These notes follow a small binder protein, a minibinder of 63 residues, designed against ribonuclease HII from *Campylobacter jejuni*, an enzyme that cuts RNA paired with DNA. Everything said here about structure and binding was computed; none of it was measured.

Target sequence: MKTLFDTKELLNEFDINLIGIDEAGRGALAGPMMMAACKLNKQLDGLCDSKKLSEKKREELYEIIIKNSNYLILAFSSEQIDALGLSTCLKKGLKLIKKHFKTENNFLYDGNTNLGINGIKTQIKADTSILQVSAASILAKVSKDRVMNFLAKDFPCYEFEKNKAYGTKAHKEFIAKFGICKLHRKSFKLL

Starting design: MEKVLVERIYFSAEDDDNDDNQIVIRLPLDSESHAKLLKIMYKALQLENVYVTIGNEDAEDVQ

Predicted structure:
């Protein structure tokens, strides 16, 4: 059973005090970047398989996570990304997460840098092995996708409901045909 | 006393650390309220110079 085999790595000791952090949409050509932090109240099934999960299954886990965690979801608009840069936005997000959790001190951020923010540990691919980071990854991804679905109605010619603003071939063709809209990250290479 | 969880969305000026400059909307922690907060968030993301976050917290005793 492929899912059960993958979850053996997730069955490492559950640390109820761990706060997982991840982001979604760093590489998108348009729309917000989302960051999320999550402290789970209990162990949840199906986490750490986020890369293999269907959109429907991620949506289901999202609702379960919201109800079983202390969480924070932050959004940085394309305008903020253009004005500040990704690293500055991420650093601000880490500071706000620490402020939200006040006296908590057990943070794990997916990746290889804490951007100079003291008290935040990092681990590459933590979203695949650490339950709280996997939960944060789902929160960031699903909230971004839902926000993009709303924005797609206001900006219909780019099919954001399908590409979630990532630089697919089709998205780049729409940019070439229709130009950019105000959601596009003008500081990025769009074509 | 039962623990009541709420969701909040708040807006703040740029990287201003002054909590007094925040607007907060609090709703019950449920799927319908959360969906409303995401709709508020997507509208706020089209404004200039506004940071927007959604999170939950324990409600203080409210009588």
């Amino acid at each position: 059973m492929k899912t059960l085999f993958d979850t053996k790595e997730l069955l490492n000791e559950f640390d109820i005090n761990l706060i997982g952090i991840d982001e979604a949409g760093r590489g998108a050509l348009a729309g917000p970047m989302m960051m999320a932090a999550c402290k789970l109240n209990k162990q949840l099934d199906g986490l750490c398989d986020s890369k293999k999960l269907s959109e429907k299954k991620r949506e289901e886990l999202y609702e379960i996570i919201i109800k079983n965690s202390n969480y924070l979801i932050l959004a940085f608009s394309s305008e903020q990304i253009d004005a500040l840069g990704l690293s500055t936005c991420l650093k601000k997000g880490l500071k706000l997460i620490k402020k939200h959790f006040k006296t908590e001190n057990n943070f794990l951020y997916d990746g290889n840098t804490n951007l100079g923010i003291n008290g935040i540990k990092t681990q590459i691919k933590a979203d695949t092995s650490i339950l709280q980071v996997s939960a944060a990854s789902i929160l960031a991804k699903v909230s971004k996708d839902r926000v993009m679905n709303f924005l797609a109605k206001d900006f219909p010619c780019y099919e954001f409901e399908k590409n979630k603003a990532y630089g697919t071939k089709a998205h780049k063709e729409f940019i070439a045909k229709f130009g950019i809209c105000k959601l596009h990250r003008k500081s990025f290479k769009l074509l | 006393m039962e623990k009541v969880l709420v969701e909040r969305i708040y807006f703040s000026a740029e990287d201003d650390d002054n909590d007094d400059n925040q607007i907060v909307i609090r709703l019950p922690l449920d799927s319908e309220s959360h969906a409303k907060l995401l709709k508020i968030m997507y509208k706020a993301l089209q404004l200039e110079n506004v940071y927007v976050t959604i999170g939950n917290e324990d409600a203080e005793d409210v009588q």

The starting design used three surfaces. Its helix 1 lay against target helices, with H34 at Y62 and I66, Y42 over V147, F150 and L151, and K43 paired with D154. Its strand 3 ran along a target strand, sharing backbone hydrogen bonds with Y71, I73 and A75. Its acidic loop faced target lysines, D15 meeting K92 and D19 meeting K99.

Each variant below was built on the best design so far and compared with it. A variant took over that role only if it was predicted to bind better.

### Variant 1: H34N

H34, on helix 1, hydrogen-bonded to the target's Y62 and packed against Y62 and I66. The substitution kept a polar side chain but removed the ring.

In our computational screen, H34N was predicted to weaken binding severely. The model could no longer place the binder with confidence, so no new contacts can be read. Asparagine is smaller and lacks an aromatic ring, which probably left Y62 and I66 poorly covered.

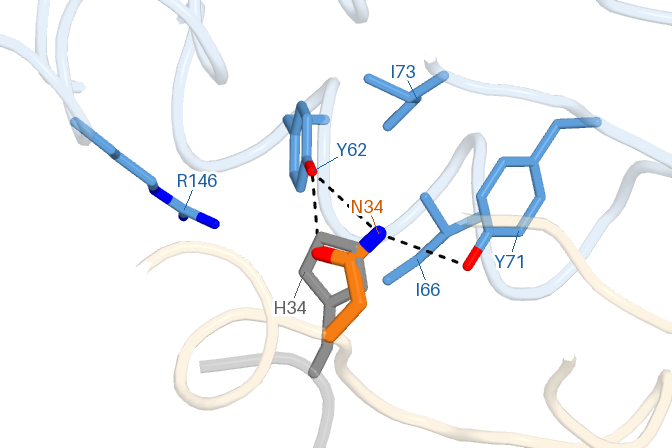
H34N, with the old side chain in gray, the new one in orange and the target's Y62, I66, Y71, I73 and R146 in blue. The close-ups each come from a single predicted structure, whose polar contacts are dashed; the text follows the consensus of the predictions, so the two can differ.

### Variant 2: L29M and H34A

L29, in the loop before helix 1, only grazed the target's I66. H34 held its hydrogen bond and packing at Y62. Alanine offers neither a ring nor a polar group.

Predicted affinity for the L29M and H34A variant went down, by a large margin. Again the binder had no reliable placement. Losing the histidine's contacts is the likelier cause, given how little L29 touched, but the pair was not separated.

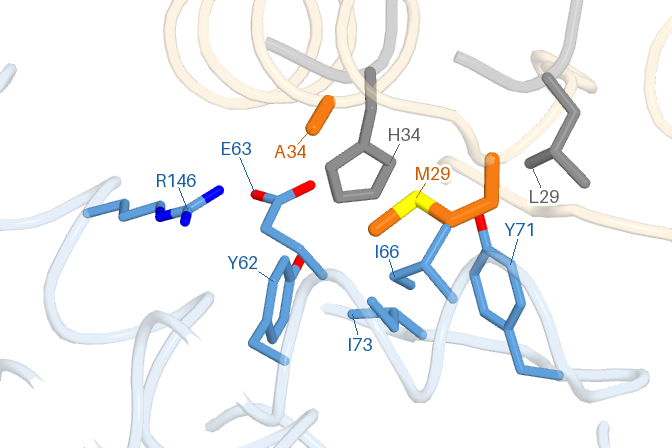
L29M and H34A laid onto the earlier design's pose, near the target's Y62, E63, I66, Y71, I73 and R146.

### Variant 3: D17N, D19E and I54T

In the acidic loop, D17 made a backbone hydrogen bond to the target's K99, and D19 a salt bridge to the same lysine. On strand 3, I54 packed on Y71 and paired through its backbone with I73.

The D17N, D19E and I54T variant, set against the best design so far, was predicted to be a far weaker binder of the target. The modelled complex lost its definition. One substitution removed a charge facing a lysine and another put a polar group where a greasy one had packed; either could have contributed, and the test cannot say which.

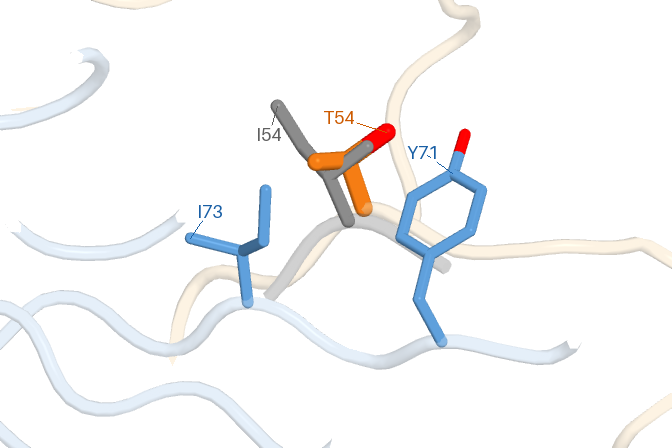
I54T beside the target's Y71 and I73.

### Variant 4: Y42F and L45G

Both residues sat on helix 1. Y42 packed on the target's V147, F150 and L151, while L45 filled a patch formed by P32, A75 and S77.

The Y42F and L45G variant's predicted binding underperformed the best design so far. F42 kept all three of its neighbors, but G45 merely brushed S77. Q46's hydrogen bond to K182 and V52's backbone pairing with A75 also vanished. Glycine has no side chain to fill the patch, which is a plausible reason, though the two substitutions came together.

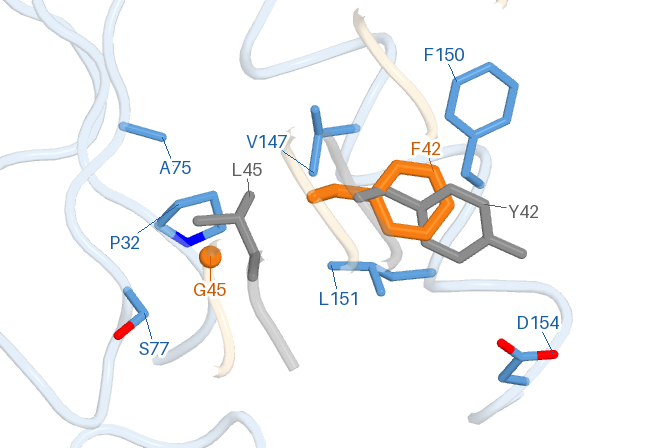
Y42F and L45G near the target's P32, A75, S77, V147, F150, L151 and D154.

### Variant 5: Q46H

Q46, near the end of helix 1, hydrogen-bonded to the target's K182 and packed against it.

The Q46H variant was predicted to bind the target about as well as the best design so far, so the starting design kept its place. H46 still packed on K182 but lost the hydrogen bond. Elsewhere E7 and N56 gained packing, on Y71 and N70, while L38, Y42 and L45 each lost some. The retained packing and these small trades may have balanced out.

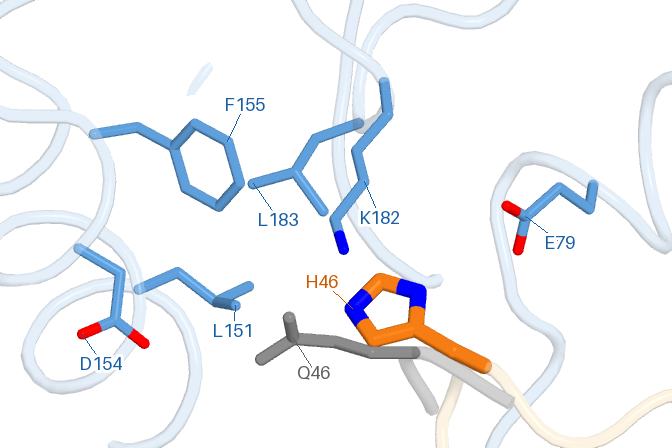
Q46H near the target's E79, L151, D154, F155, K182 and L183.

### Variant 6: L29V, Y42K and T53Y

L29 grazed the target's I66, Y42 packed on V147, F150 and L151, and T53, on strand 3, packed on L74.

Here L29V, Y42K and T53Y were examined together. Binding to the target was predicted to be essentially unaffected by them, and the starting design was kept. V29 packed on K67, and Y53 reached L72 as well as L74. K42 gave up V147 but formed a salt bridge with D154. That new charge pairing may have offset the lost aromatic packing, with the other two contributing an unknown share.

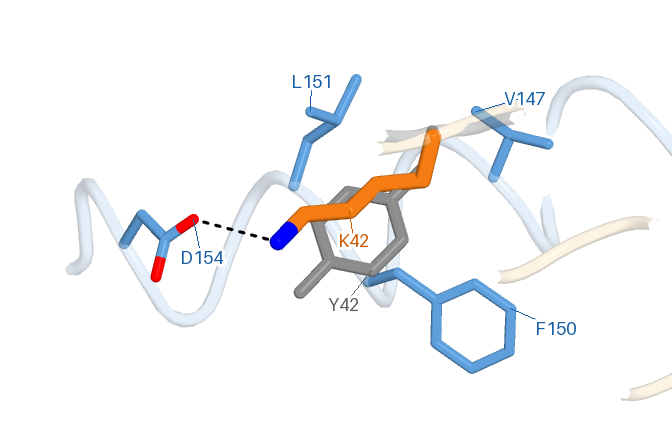
Y42K near the target's V147, F150, L151 and D154.

### Variant 7: Y42F, Q46N and V52A

Y42 and Q46 held their helix positions against the target's V147, F150 and L151 and against K182. V52, on strand 3, shared backbone hydrogen bonds with A75.

In our computational screen, this triple substitution was predicted to weaken binding severely, and no trustworthy pose remained. Q46N and V52A both shortened side chains, which may have loosened the fit. Y42F had kept its packing in an earlier variant, so it is a less obvious suspect, but nothing here isolates the cause.

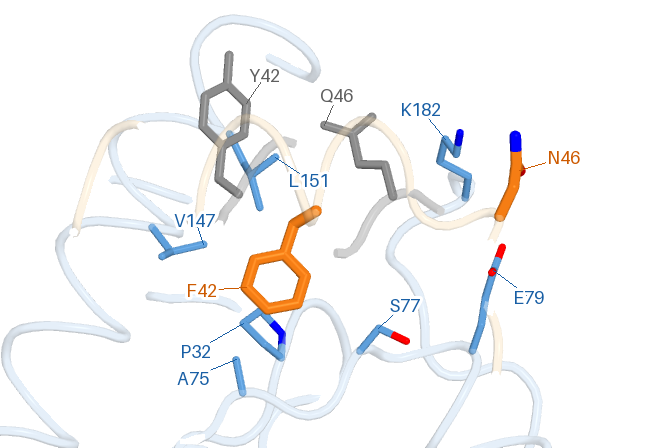
Y42F and Q46N near the target's P32, A75, S77, E79, V147, L151 and K182.

### Variant 8: D15Q and M41F

D15, in the acidic loop, packed on the target's K92 and formed a salt bridge with it. M41, on helix 1, packed on A75.

Predicted affinity for the D15Q and M41F variant went down sharply, and the binder's position became uncertain. Glutamine carries no charge to pair with K92, and phenylalanine is bulkier and more rigid than methionine. Either change could have hurt.

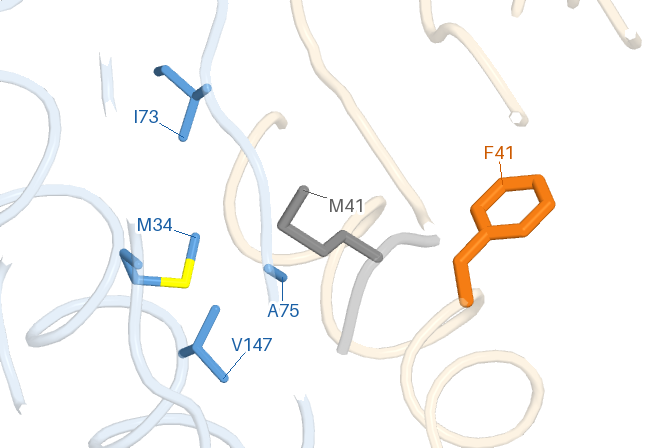
M41F near the target's M34, I73, A75 and V147.

### Variant 9: A13K, A35E and E48P

A13, in the loop, and A35, on helix 1, had no steady contact with the target. E48, in the loop after the helix, sat close to the target's E79, which carries the same charge.

The A13K, A35E and E48P variant, set against the best design so far, was predicted to be a much stronger binder of the target, and it became the new best. E35 formed a salt bridge with R146, and P48 grazed E79 without a like charge. K13 still touched nothing steadily. L5 gained packing on Y71 as E7 lost its hydrogen bond there. Better charge matching is the likely theme, though the three shares are unknown.

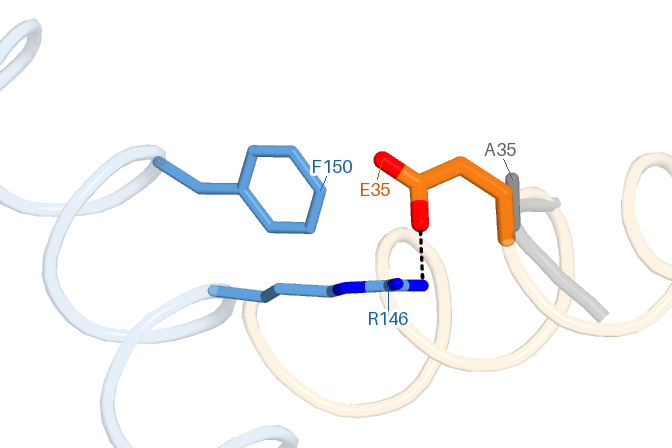
A35E near the target's R146 and F150.

### Variant 10: K3R

K3, on strand 1, only skimmed the target's N41 and S69. Arginine keeps the positive charge.

The K3R variant's predicted binding underperformed the best design so far. R3 had no steady contact. E7 regained its hydrogen bond to Y71, while L5 lost its packing there and M41 lost M34. Those lost nonpolar contacts may matter, but they do not clearly explain the result.

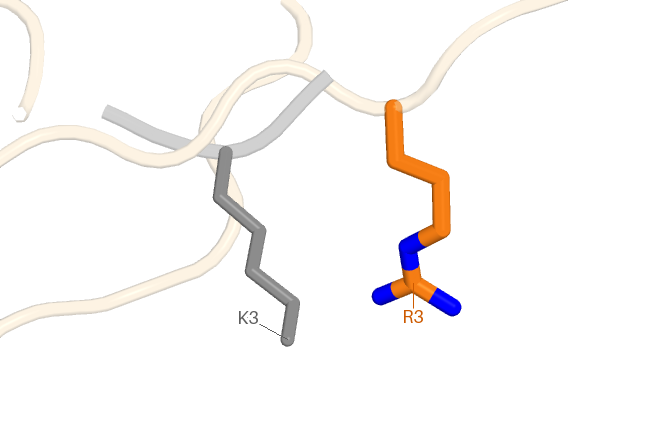
K3R, with the old binder laid onto the new pose; no target residue is close enough to be drawn.

### Variant 11: L38I and Y51V

L38, on helix 1, packed on the target's R146. Y51, on strand 3, packed on F76, Q80 and K92.

The L38I and Y51V variant was predicted to bind the target far less avidly than the best design so far. I38 touched R146 and V147, and V51 touched L74, F76 and L96, but the whole pose shifted. S31's hydrogen bond to E63 and E35's salt bridge with R146 were lost. Valine is much smaller than tyrosine and has no ring, a possible reason for the shift.

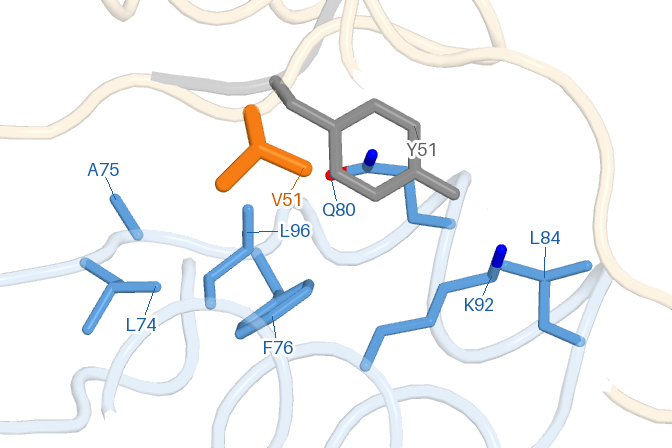
Y51V near the target's L74, A75, F76, Q80, L84, K92 and L96.

### Variant 12: K13Q and K43I

K13 had no steady partner. K43, on helix 1, formed a salt bridge with the target's D154.

Here K13Q and K43I were examined together. Binding to the target was predicted to be diminished by them. Neither new side chain made a steady contact. E7 and R8 gained hydrogen bonds, to Y71 and H100, but L5 lost its packing on Y71. Uncharged isoleucine cannot pair with D154, which probably accounts for part of the loss.

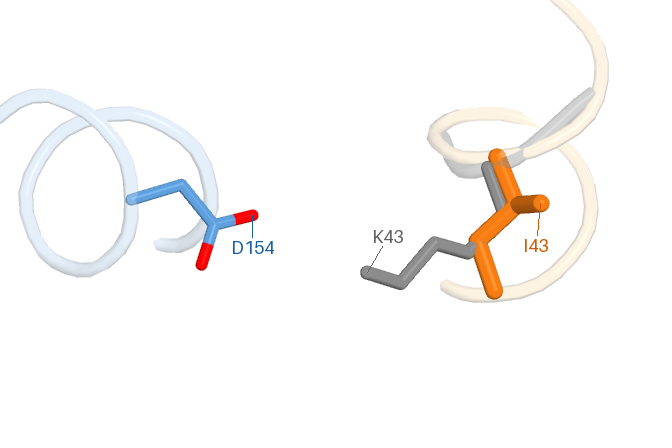
K43I near the target's D154.

### Variant 13: Q63R

Q63, the binder's last residue, had no steady contact with the target.

In our computational screen, Q63R was predicted to weaken binding. R63 made no steady contact either. E7 gained a hydrogen bond to Y71 and Y51 gained packing on L96, while L5 came off Y71. These contacts do not explain the drop.

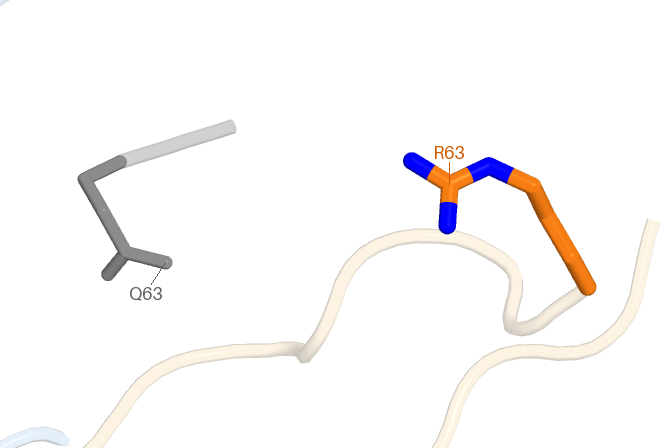
Q63R, with the old binder laid onto the new pose; no target residue is close enough to be drawn.

### Variant 14: Y42K and V62L

In the best design so far, Y42 packed on the target's V147, F150 and L151 and hydrogen-bonded to D154. V62, near the chain's end, touched nothing steadily.

Predicted affinity for the Y42K and V62L variant went down. K42 formed a salt bridge with D154 and kept F150 and L151, but lost V147; L62 made no contact. Here the charge pairing may not have repaid the lost aromatic surface, although V62L could also have played a part.

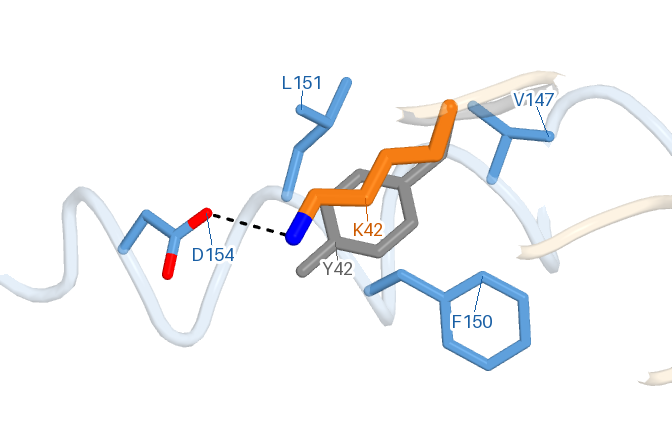
Y42K near the target's V147, F150, L151 and D154.

### Variant 15: E57M

E57, at the end of strand 3, had no steady contact with the target. The substitution replaced a negative charge with a flexible nonpolar side chain.

The E57M variant, set against the best design so far, was predicted to be a much stronger binder of the target, and it was carried forward. M57 itself only grazed H100. In the distant loop, S12 and D16 gained backbone hydrogen bonds to Q80 and K92, and D15 packed on T88. L5, Y42 and V50 each lost a contact. The substitution acted alone, so the gain is its own, but so slight a touch does not explain it.

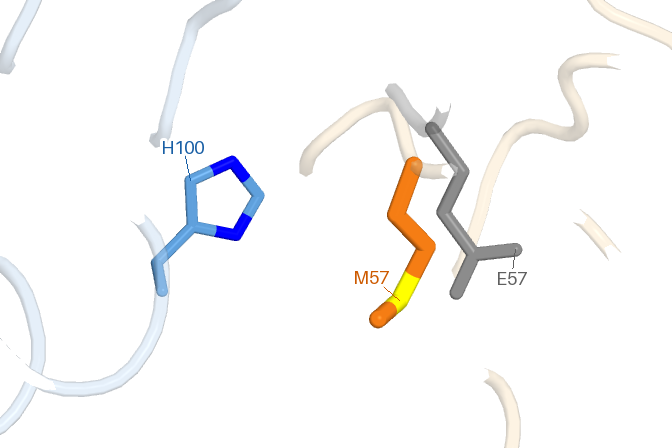
E57M near the target's H100.

### Variant 16: S12Y, K43R and L45M

S12 made a backbone hydrogen bond to the target's Q80, K43 a salt bridge with D154, and L45 packed on P32, A75 and S77.

The variant's predicted binding fell far short of the best design so far. Y12 packed on L96 but lost the bond to Q80. R43 kept its charge yet missed D154, and M45 lost S77. The loop contacts of D15 with T88 and D16 with K92 also disappeared. Bulky tyrosine may have disturbed the loop, but the three changes cannot be told apart.

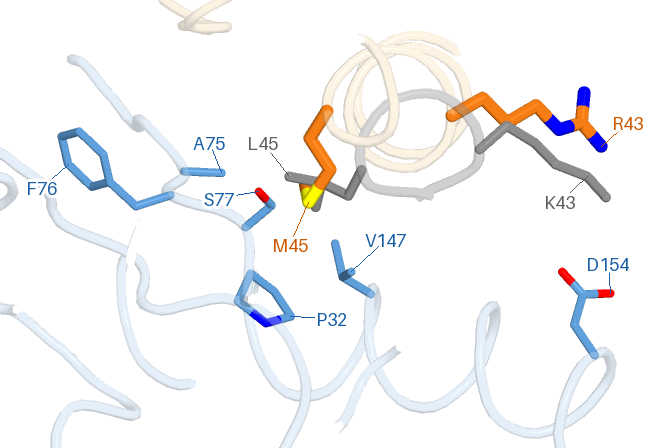
K43R and L45M near the target's P32, A75, F76, S77, V147 and D154.

### Variant 17: K13S, D15E and E35K

K13 now lightly touched the target's Q80, A83 and L84. D15 packed on T88, and E35 held its salt bridge with R146.

The K13S, D15E and E35K variant was predicted to bind the target far less avidly than the best design so far. E15 formed a salt bridge with K92 but left T88, while S13 and K35 had no steady contact. D19's salt bridge with K99 was lost too. K35 placed a positive charge where R146 had met a negative one, a likely contributor.

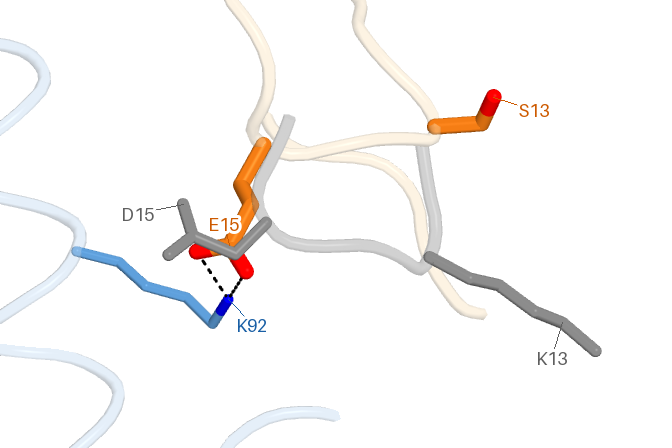
K13S and D15E, with the old binder laid onto the new pose, near the target's K92.

### Variant 18: F11R and D19F

F11, on strand 1, had no steady contact with the target. D19, in the acidic loop, formed a salt bridge with K99.

Here F11R and D19F were examined together. Binding to the target was predicted to be enhanced by them, plainly though not dramatically, and the variant became the best design so far. F19 packed on K92, K95 and L96, and neighboring D17 formed a salt bridge with K95. R11 still touched nothing. An aromatic ring can pack on leucine and on the carbon chains of lysines, which may have outweighed the lost salt bridge.

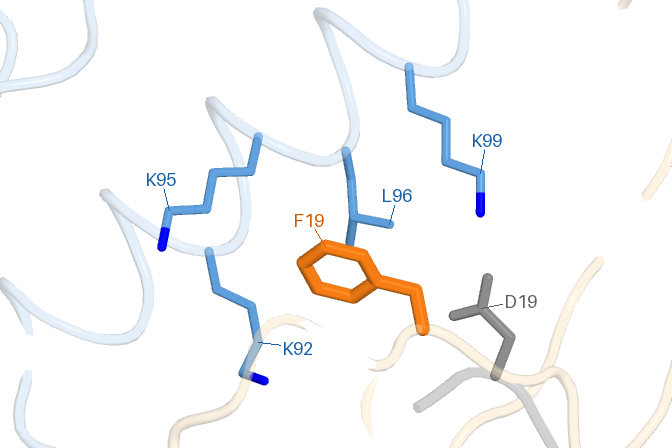
D19F near the target's K92, K95, L96 and K99.

### The final design and its lessons

The last variant was the overall best, predicted to bind far better than the start. It carried A13K, A35E, E48P, E57M, F11R and D19F.

Final design: MEKVLVERIYRSKEDDDNFDNQIVIRLPLDSESHEKLLKIMYKALQLPNVYVTIGNMDAEDVQ

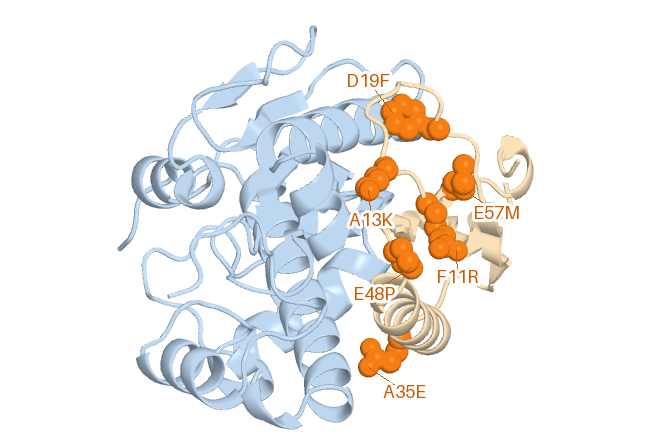
The whole final complex, with the target in pale blue, the binder in pale orange and the side chains that differ from the start as orange spheres.

What does this target want from a binder? The predictions favor a helix with an aromatic, polar residue at position 34, where histidine met Y62 and I66; asparagine alone was costly. Position 35 favors an acid facing R146, and position 43 a lysine facing D154: both replacements there lost the salt bridge, though always alongside other changes. Leucine suited position 45 better than glycine or methionine, with the same caution. Position 42 favors an aromatic residue; lysine gave mixed results. Position 46 tolerated histidine.

On strand 3, the predictions favor keeping the backbone pairing with Y71, I73 and A75, and a large aromatic at position 51 over F76 and K92. Methionine at position 57 helped by itself, for reasons still unclear.

The loop facing K92, K95 and K99 favors acids at positions 15 and 17, with an aromatic at 19 to cover the lysines and L96. What is best avoided is a like charge near E79 or R146, a shrunken side chain in a packed spot, and the assumption that positions without contacts, such as 3 and 63, are free to change.